The target is the damage-inducible protein DinB from Rhodobacterales.

Target sequence: MNSQDPTRPFRLMARNNRLTNFRLGQTLRQLAPSEWEAPRSGFFPSLRSTLNHLLTVDLFYVDALEGGTTGFSHRETPEPYPDLDDLIAAQAEVDQRLIDFCEGLAPADLDRVVEVHRPDRVQREPLPELLLHMSHHATHHRGQVHAMLAATSIAPPPQFDEFLTRDATPARRDEMRALGWSEDYLAS

Starting minibinder: GPEDMTTDERERYVHQLFQRLYASRDLEEQRSYLRQMKEVPDVDDDVYQAILAWEMVVESELAAAAQ

The two are predicted to dock like this:
Amino acid sequence: MNSQDPTRPFRLMARNNRLTNFRLGQTLRQLAPSEWEAPRSGFFPSLRSTLNHLLTVDLFYVDALEGGTTGFSHRETPEPYPDLDDLIAAQAEVDQRLIDFCEGLAPADLDRVVEVHRPDRVQREPLPELLLHMSHHATHHRGQVHAMLAATSIAPPPQFDEFLTRDATPARRDEMRALGWSEDYLAS
Amino acid sequence: GPEDMTTDERERYVHQLFQRLYASRDLEEQRSYLRQMKEVPDVDDDVYQAILAWEMVVESELAAAAQ
């Protein structure tokens, strides 16, 4: 039982982020090819632009969490992953990097300040607050994606806000199996 | 110019340019609004990324129109 471990919530957050993005990827693969880049009402002009933004921000912050200084380069190209399958693969990779980072946290790491390197300055963020911001940012943009998907051939889209619960839906069981995850792993 | 604006004036200016962008059906007008947005200093990171993403769409459509 890890209920007293102050790093456990961040491990859960990273695993849920991966699981949610896996479901999203499976959903996106059902799109007709034109729906990926089709112009839509929204802050970003398409599913492709919104999901590239989410991915490049994740790449940027995960680089910083890992001690990198060049992650801003991911944000210099607006849509570096124009192909859907390439984007899904890149998101899965960075999601695993976030899991690995969070699994390596010791309680003392929660006092760290992360340096986020930008072209003109270094932004300094407390580690727990940066991790919480990443979760908030992902949820915000997945909400935009969910709204856009309601106007596509796959409507209605599945929910992308599932967190760890004691009761799994049938879809979650299939997703866990595809990822090779046990419920004990997801909860640990 | 944008450099003479307060923070609130800059936010309202960018907001107005987005409204014009969304309402326009003329690709050259859309490009002009986006270029004006890019001149505004200190815009939010997500806003700037949205400006770039819209610029890509408009430039792609202009290129297609020119054949």
């Amino acid at each position: 039982m890890n209920s007293q471990d102050p790093t456990r919530p961040f491990r859960l957050m990273a695993r849920n982020n991966r699981l949610t993005n896996f479901r999203l990827g499976q959903t996106l693969r059902q799109l007709a090819p034109s729906e990926w880049e089709a112009p839509r009402s929204g802050f970003f002009p398409s599913l492709r632009s919104t999901l590239n933004h989410l991915l490049t921000v994740d790449l940027f912050y995960v680089d910083a969490l890992e001690g990198g200084t060049t992650g801003f380069s991911h944000r210099e190209t607006p849509e570096p992953y124009p192909d859907l399958d390439d984007l899904i693969a890149a998101q899965a990779e960075v999601d695993q990097r976030l899991i690995d980072f969070c699994e390596g946290l010791a309680p003392a790491d929660l006092d760290r300040v992360v340096e986020v390197h930008r072209p003109d300055r270094v932004q300094r963020e407390p580690l727990p607050e940066l991790l919480l911001h990443m979760s908030h940012h992902a949820t915000h943009h997945r909400g935009q994606v969910h709204a856009m998907l309601a106007a596509t051939s796959i409507a209605p889209p599945p929910q992308f806000d599932e967190f760890l619960t004691r009761d799994a839906t049938p879809a979650r069981r299939d997703e866990m199996r595809a990822l090779g995850w046990s419920e004990d792993y997801l909860a640990s | 110019g944008p450099e003479d604006m307060t923070t609130d004036e800059r936010e309202r200016y960018v907001h107005q340019l987005f409204q014009r962008l969304y309402a326009s059906r003329d690709l050259e007008e859309q490009r002009s609004y986006l270029r004006q947005m890019k001149e505004v200093p200190d815009v939010d990171d997500d806003v700037y990324q949205a400006i770039l993403a819209w610029e890509m769409v408009v430039e792609s459509e202009l290129a297609a129109a020119a054949q």

All structures and binding effects described here come from a computer model, and none has been measured.

What happens with Q49N/W54F, two swaps in the binder's third helix?

Predicted binding is about the same, so the starting design remains the baseline, the best so far. Asn49 keeps the contacts of Gln49 and adds hydrogen bonds to the target's His53 and Arg75. Phe54 still lies against the target's Phe44 and Pro45, but trades tryptophan's hydrogen bond to the Phe43 backbone for packing. Gains and losses may cancel.

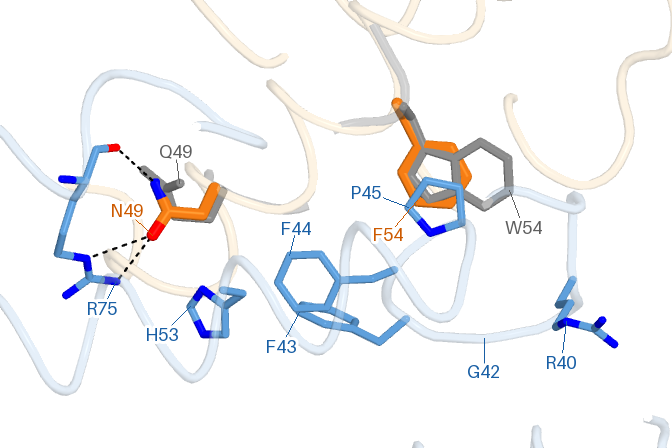
Q49N/W54F near the target's Phe43, Phe44, Pro45, His53 and Arg75, with old side chains gray, new ones orange and target residues blue. The close-ups each come from a single predicted structure, whose polar contacts are dashed; only those that persist from model to model count as bonds in the text.

How does D46Y fare?

It underperforms in silico and is dropped. The binder's Asp46 hydrogen-bonds to the target's His53 and His141, while the tyrosine version cannot be placed reliably. A bulky, uncharged ring probably suits this polar site poorly.

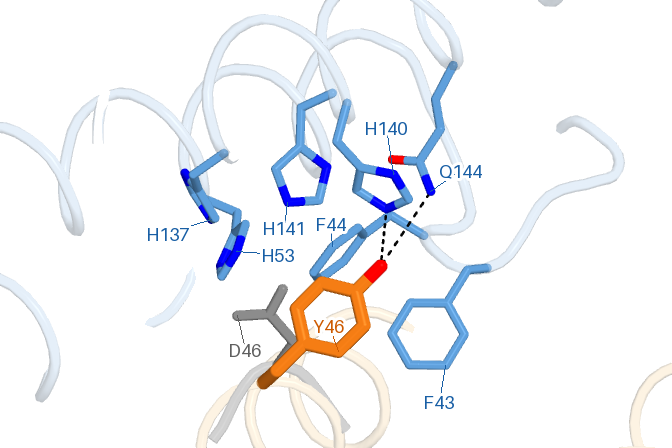
D46Y beside the target's His53, His137 and His141.

And the pair D46Y/W54Y?

This design is also less likely to bind than the baseline, by the model. It replaces both the histidine-binding aspartate and the tryptophan resting on the target's Phe44 and Pro45, and its binding position is uncertain. Since D46Y is unfavorable alone, little can be said about Tyr54.

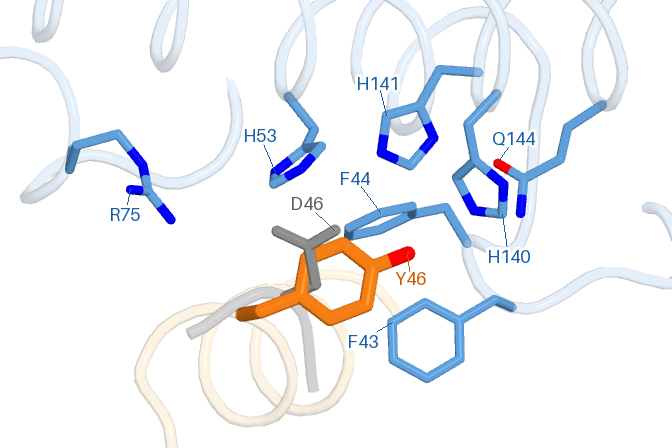
D46Y, from the D46Y/W54Y design, near the target's Phe44, His53 and His141.

What does L52Y do?

It performs about level with the baseline in silico and is not kept. Tyrosine rests on the target's Pro78 just as leucine does, so the larger ring finds no new partner. Nearby, the binder's Gln49 gains hydrogen bonds but loses packing against the target's Phe44.

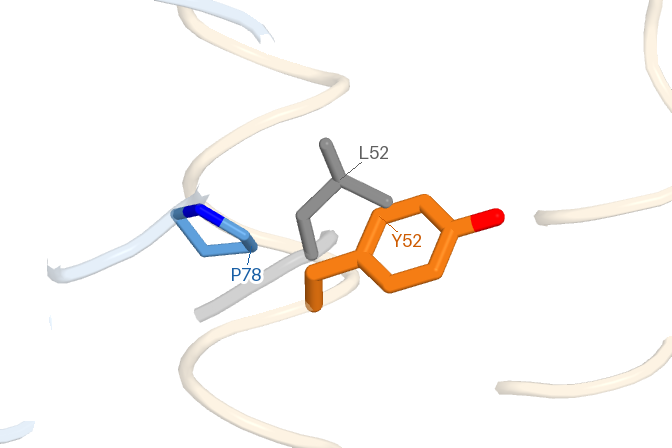
L52Y next to the target's Pro78.

What is the effect of A50F?

The swap is predicted to destabilize the complex and is discarded. The binder's Ala50 nestles against the target's Phe43 and Phe44. Another aromatic ring might seem a natural partner, but the model finds no dependable arrangement, perhaps because a rigid ring is hard to fit there.

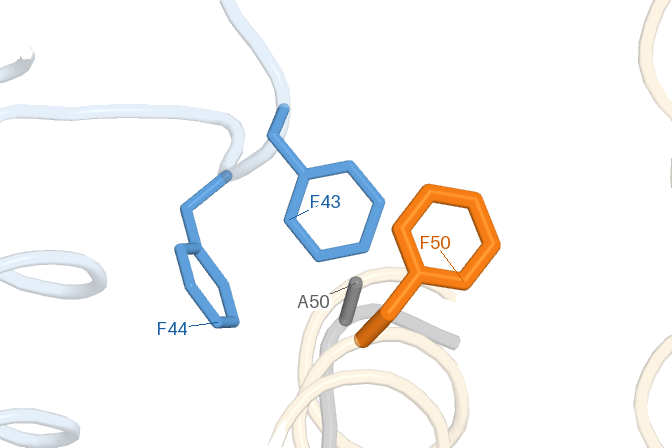
A50F with the target's Phe43 and Phe44.

How does Q49S compare?

It outperforms the starting design in silico and becomes the baseline. Gln49 packs against the target's Phe44 and His53 and bonds to the backbone of Arg75. Serine keeps the Phe44 contact and hydrogen-bonds to Arg75 itself, while the backbone of the binder's Asp45 gains a bond to the same arginine. A short polar side chain may let the helix settle more snugly.

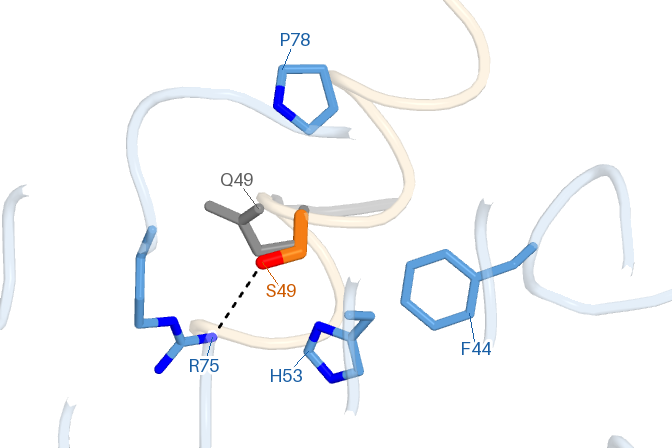
Q49S among the target's Phe44, His53 and Arg75.

With that serine in place, what comes of A50T?

By the model, binding becomes less likely, and alanine stays. Threonine keeps the packing on the target's Phe43 and Phe44 and adds a hydrogen bond to the Phe43 backbone. However, the binder's Asp46 loses its packing on the target's His53 and the salt bridge it makes to Arg75 in this baseline. The branched side chain may nudge the helix out of position.

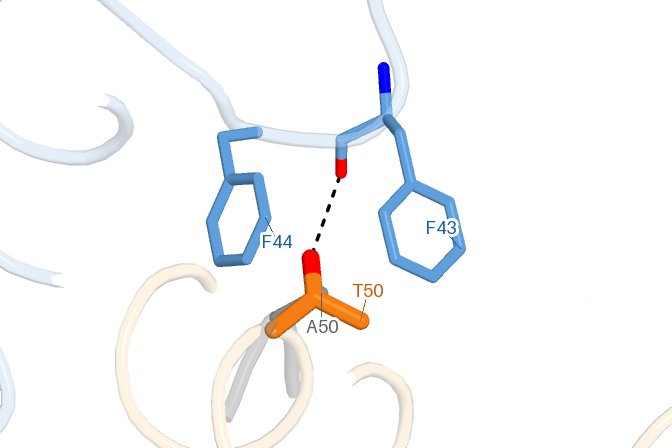
A50T beside the target's Phe43 and Phe44.

What about D46S?

The design underperforms in silico and is set aside. In the baseline, Asp46 hydrogen-bonds to the target's His53, His137 and His141 and pairs with Arg75. Serine retains only the bonds to His53 and His141, which suggests that reach and negative charge matter here.

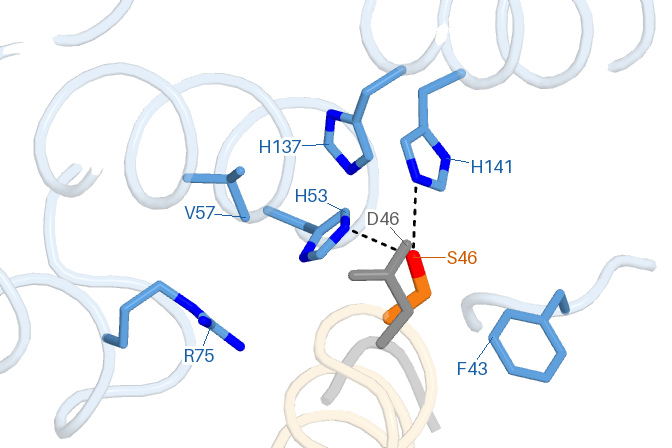
D46S with the target's His53, Arg75, His137 and His141.

Where does D45M/D46N/A53I lead?

Together these swaps are predicted to destabilize the complex, so none is kept. Met45 packs against the target's Val57, Tyr61, His133 and His137, but gives up aspartate's salt bridges to Arg75 and Arg118. Asn46 holds all three histidines yet loses its own bridge to Arg75. Ile53 touches more of the target than alanine does. The lost charges plausibly outweigh the added packing, though the three effects cannot be separated.

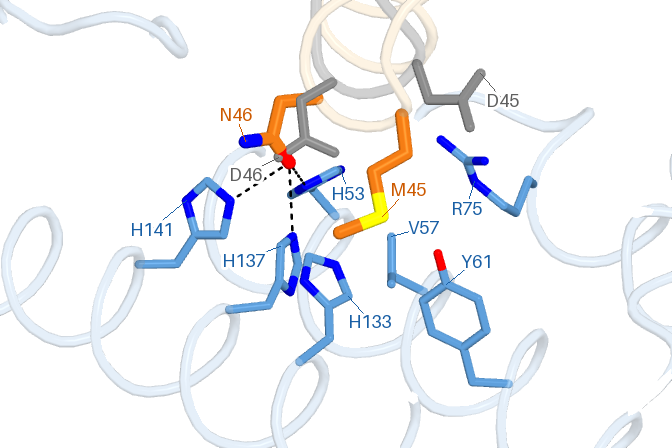
D45M and D46N near the target's Tyr61, Arg75, His137 and His141.

Further along the helix, what does V57Y do?

This design is more likely to bind, by the model, and takes over as the baseline. Valine touches only the target's Pro45, whereas tyrosine reaches Pro39 too, and the binder's Ala53 gains contact with the target's Phe44. Aromatic rings pack well against prolines, a likely reason for the gain.

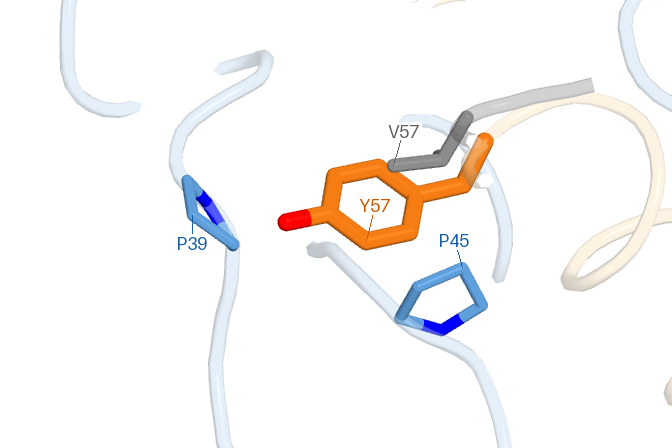
V57Y with the target's Pro39 and Pro45.

How does the model respond to S49L/A53G/M56E?

The design underperforms by a wide margin, leaving the baseline unchanged. No trustworthy pose emerges, so explanations are tentative. Leucine cannot make the serine's hydrogen bonds to the target's His53 and Arg75. Glycine removes the methyl group touching Phe44 and Pro45 and tends to loosen helices. Glutamate puts a negative charge where methionine packs against the target's Glu79.

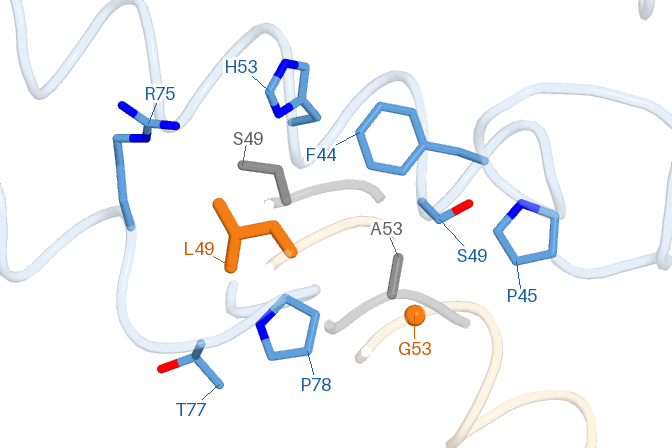
S49L and A53G, from S49L/A53G/M56E, near the target's Phe44, Pro45, His53 and Arg75.

What follows from Y22E/S49P?

The complex is predicted to be less stable, and both swaps are dropped. Position 22, in the binder's first helix, only grazes the target with either residue. Pro49 still packs against the target's Phe44 and His53 but loses serine's hydrogen bonds, and the binder's Asp46 loses its bridge to Arg75. Proline also strains helices, making it the likelier cause, though it is not tested alone.

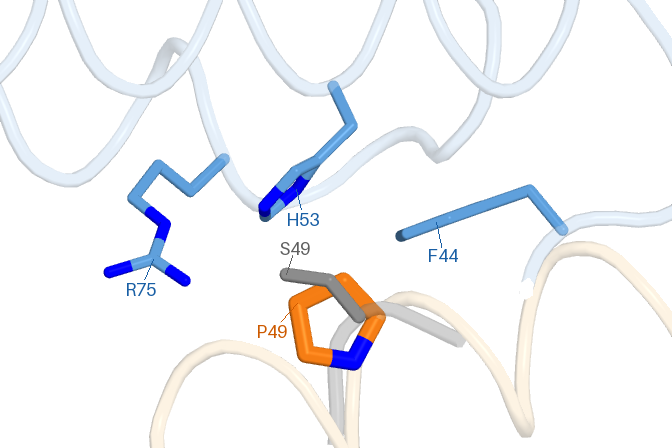
S49P, from Y22E/S49P, with the target's Phe44, His53 and Arg75.

What does A50R do?

It makes binding far less likely, by the model, and is not adopted here. Arginine keeps alanine's packing on the target's Phe43 and Phe44 and adds a hydrogen bond to the Phe43 backbone, while the binder's Ser49 loses packing on the target's His53. These small changes do not explain so large a drop.

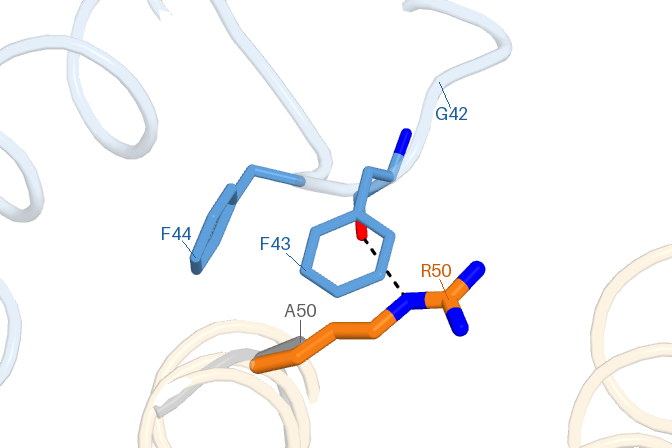
A50R beside the target's Gly42, Phe43 and Phe44.

How does D45E/L52F/A53G turn out?

It is predicted to destabilize the complex greatly, so the baseline stands. The original binder residues bridge to the target's Arg75 and Arg118 (Asp45), rest on Pro78 (Leu52) and touch Phe44 and Pro45 (Ala53). Their replacements cannot be positioned with confidence. Both designs containing Gly53 fare very poorly, which casts suspicion on glycine without isolating it.

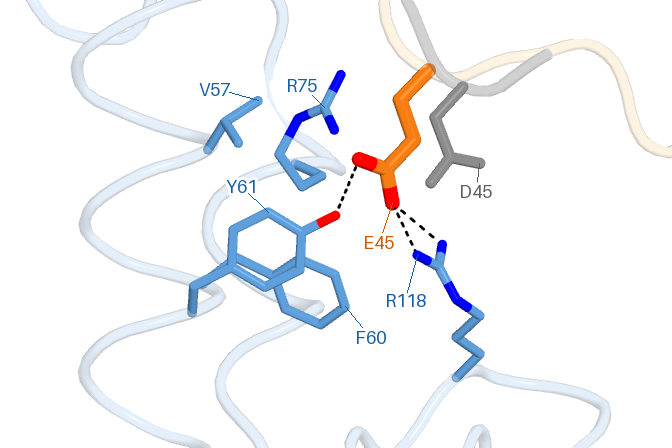
D45E, from D45E/L52F/A53G, near the target's Tyr61, Arg75 and Arg118.

What is the result of D46E/M56H?

The pair outperforms the baseline in silico, and both swaps are carried forward. Glu46 keeps the hydrogen bonds to the target's three histidines and adds packing on His137, although the Arg75 salt bridge is absent in this structure. His56 packs against the target's Pro78 and Glu79 as methionine does, and also hydrogen-bonds to Glu79. Either swap, or both, could account for the gain.

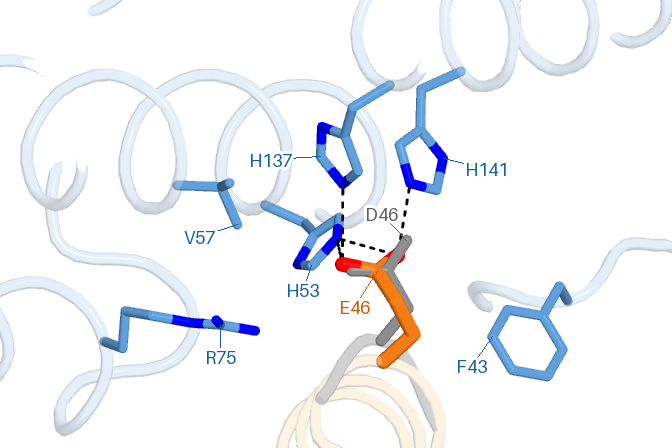
D46E, from D46E/M56H, among the target's His53, Arg75, His137 and His141.

And what of T7P/Y22K/A50R?

The combination is predicted to stabilize the complex and becomes the baseline. Position 7 has no lasting contact with the target before or after. Lys22 hydrogen-bonds to the backbone of the target's Gly42, which tyrosine only brushes. Arg50 bonds to the Phe43 backbone and packs against that residue, losing alanine's contact with Phe44, while the binder's Leu52 gains packing on the target's Glu76 and Pro78. Since A50R alone does so poorly on the previous baseline, its effect seems to depend on context. Lys22 may make room for it, but no design isolates the cause.

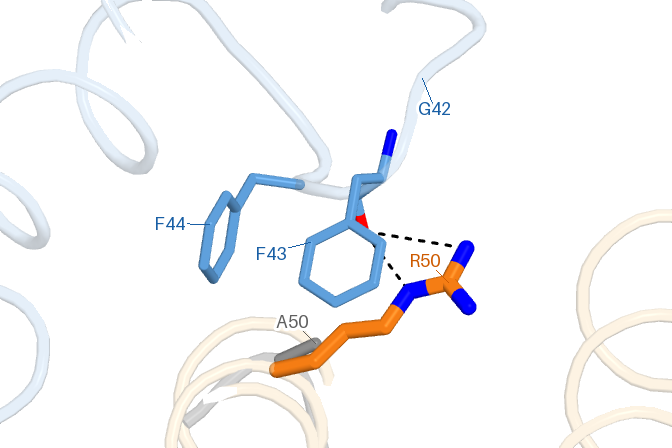
A50R, from T7P/Y22K/A50R, with the target's Gly42, Phe43 and Phe44.

Which design is best overall?

It is this last one, carrying T7P/Y22K/D46E/Q49S/A50R/M56H/V57Y. By the model it is far more likely to bind than the starting design, and its interface is predicted with confidence.

Final sequence: GPEDMTPDERERYVHQLFQRLKASRDLEEQRSYLRQMKEVPDVDDEVYSRILAWEHYVESELAAAAQ

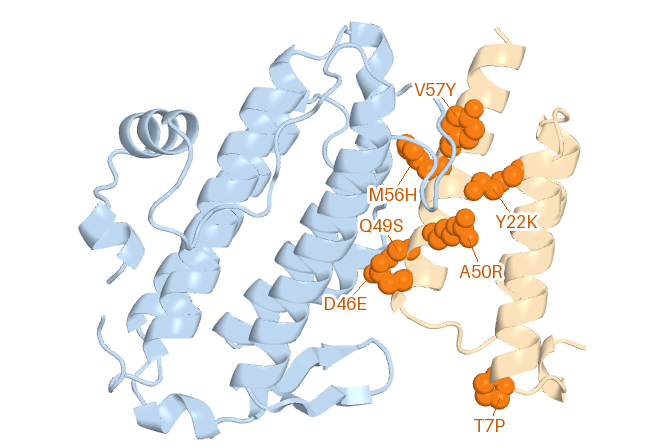
The whole final complex, with the target pale blue, the binder pale orange and side chains that differ from the start as orange spheres.

So what does this target want from a binder?

The predictions favor an interface carried by the third helix, with two acidic anchors. Asp45 pairs with the target's Arg75 and Arg118. An acid at binder position 46 engages the target's His53, His137 and His141, and the final Glu46 reaches Arg75 as well. Position 49 does best with a small hydrogen-bonding serine.

Along the target's loops, the model favors binder Ala53 and Trp54 against Phe44, Tyr57 across Pro39 and Pro45, and leucine or tyrosine at 52 on Pro78. Binder His56, in the company of Glu46, offers a hydrogen bond to the target's Glu79. Alanine is the safer choice at binder position 50, where arginine is favored only in the design that also has Pro7, Lys22, Glu46 and His56.

The predictions argue against removing the acidic charges and against phenylalanine or threonine at 50. Leucine or proline at 49 and glycine at 53 also look risky, though they appear only in combinations. Extra contacts at a swapped residue are not enough, and each swap is best judged with its neighbors.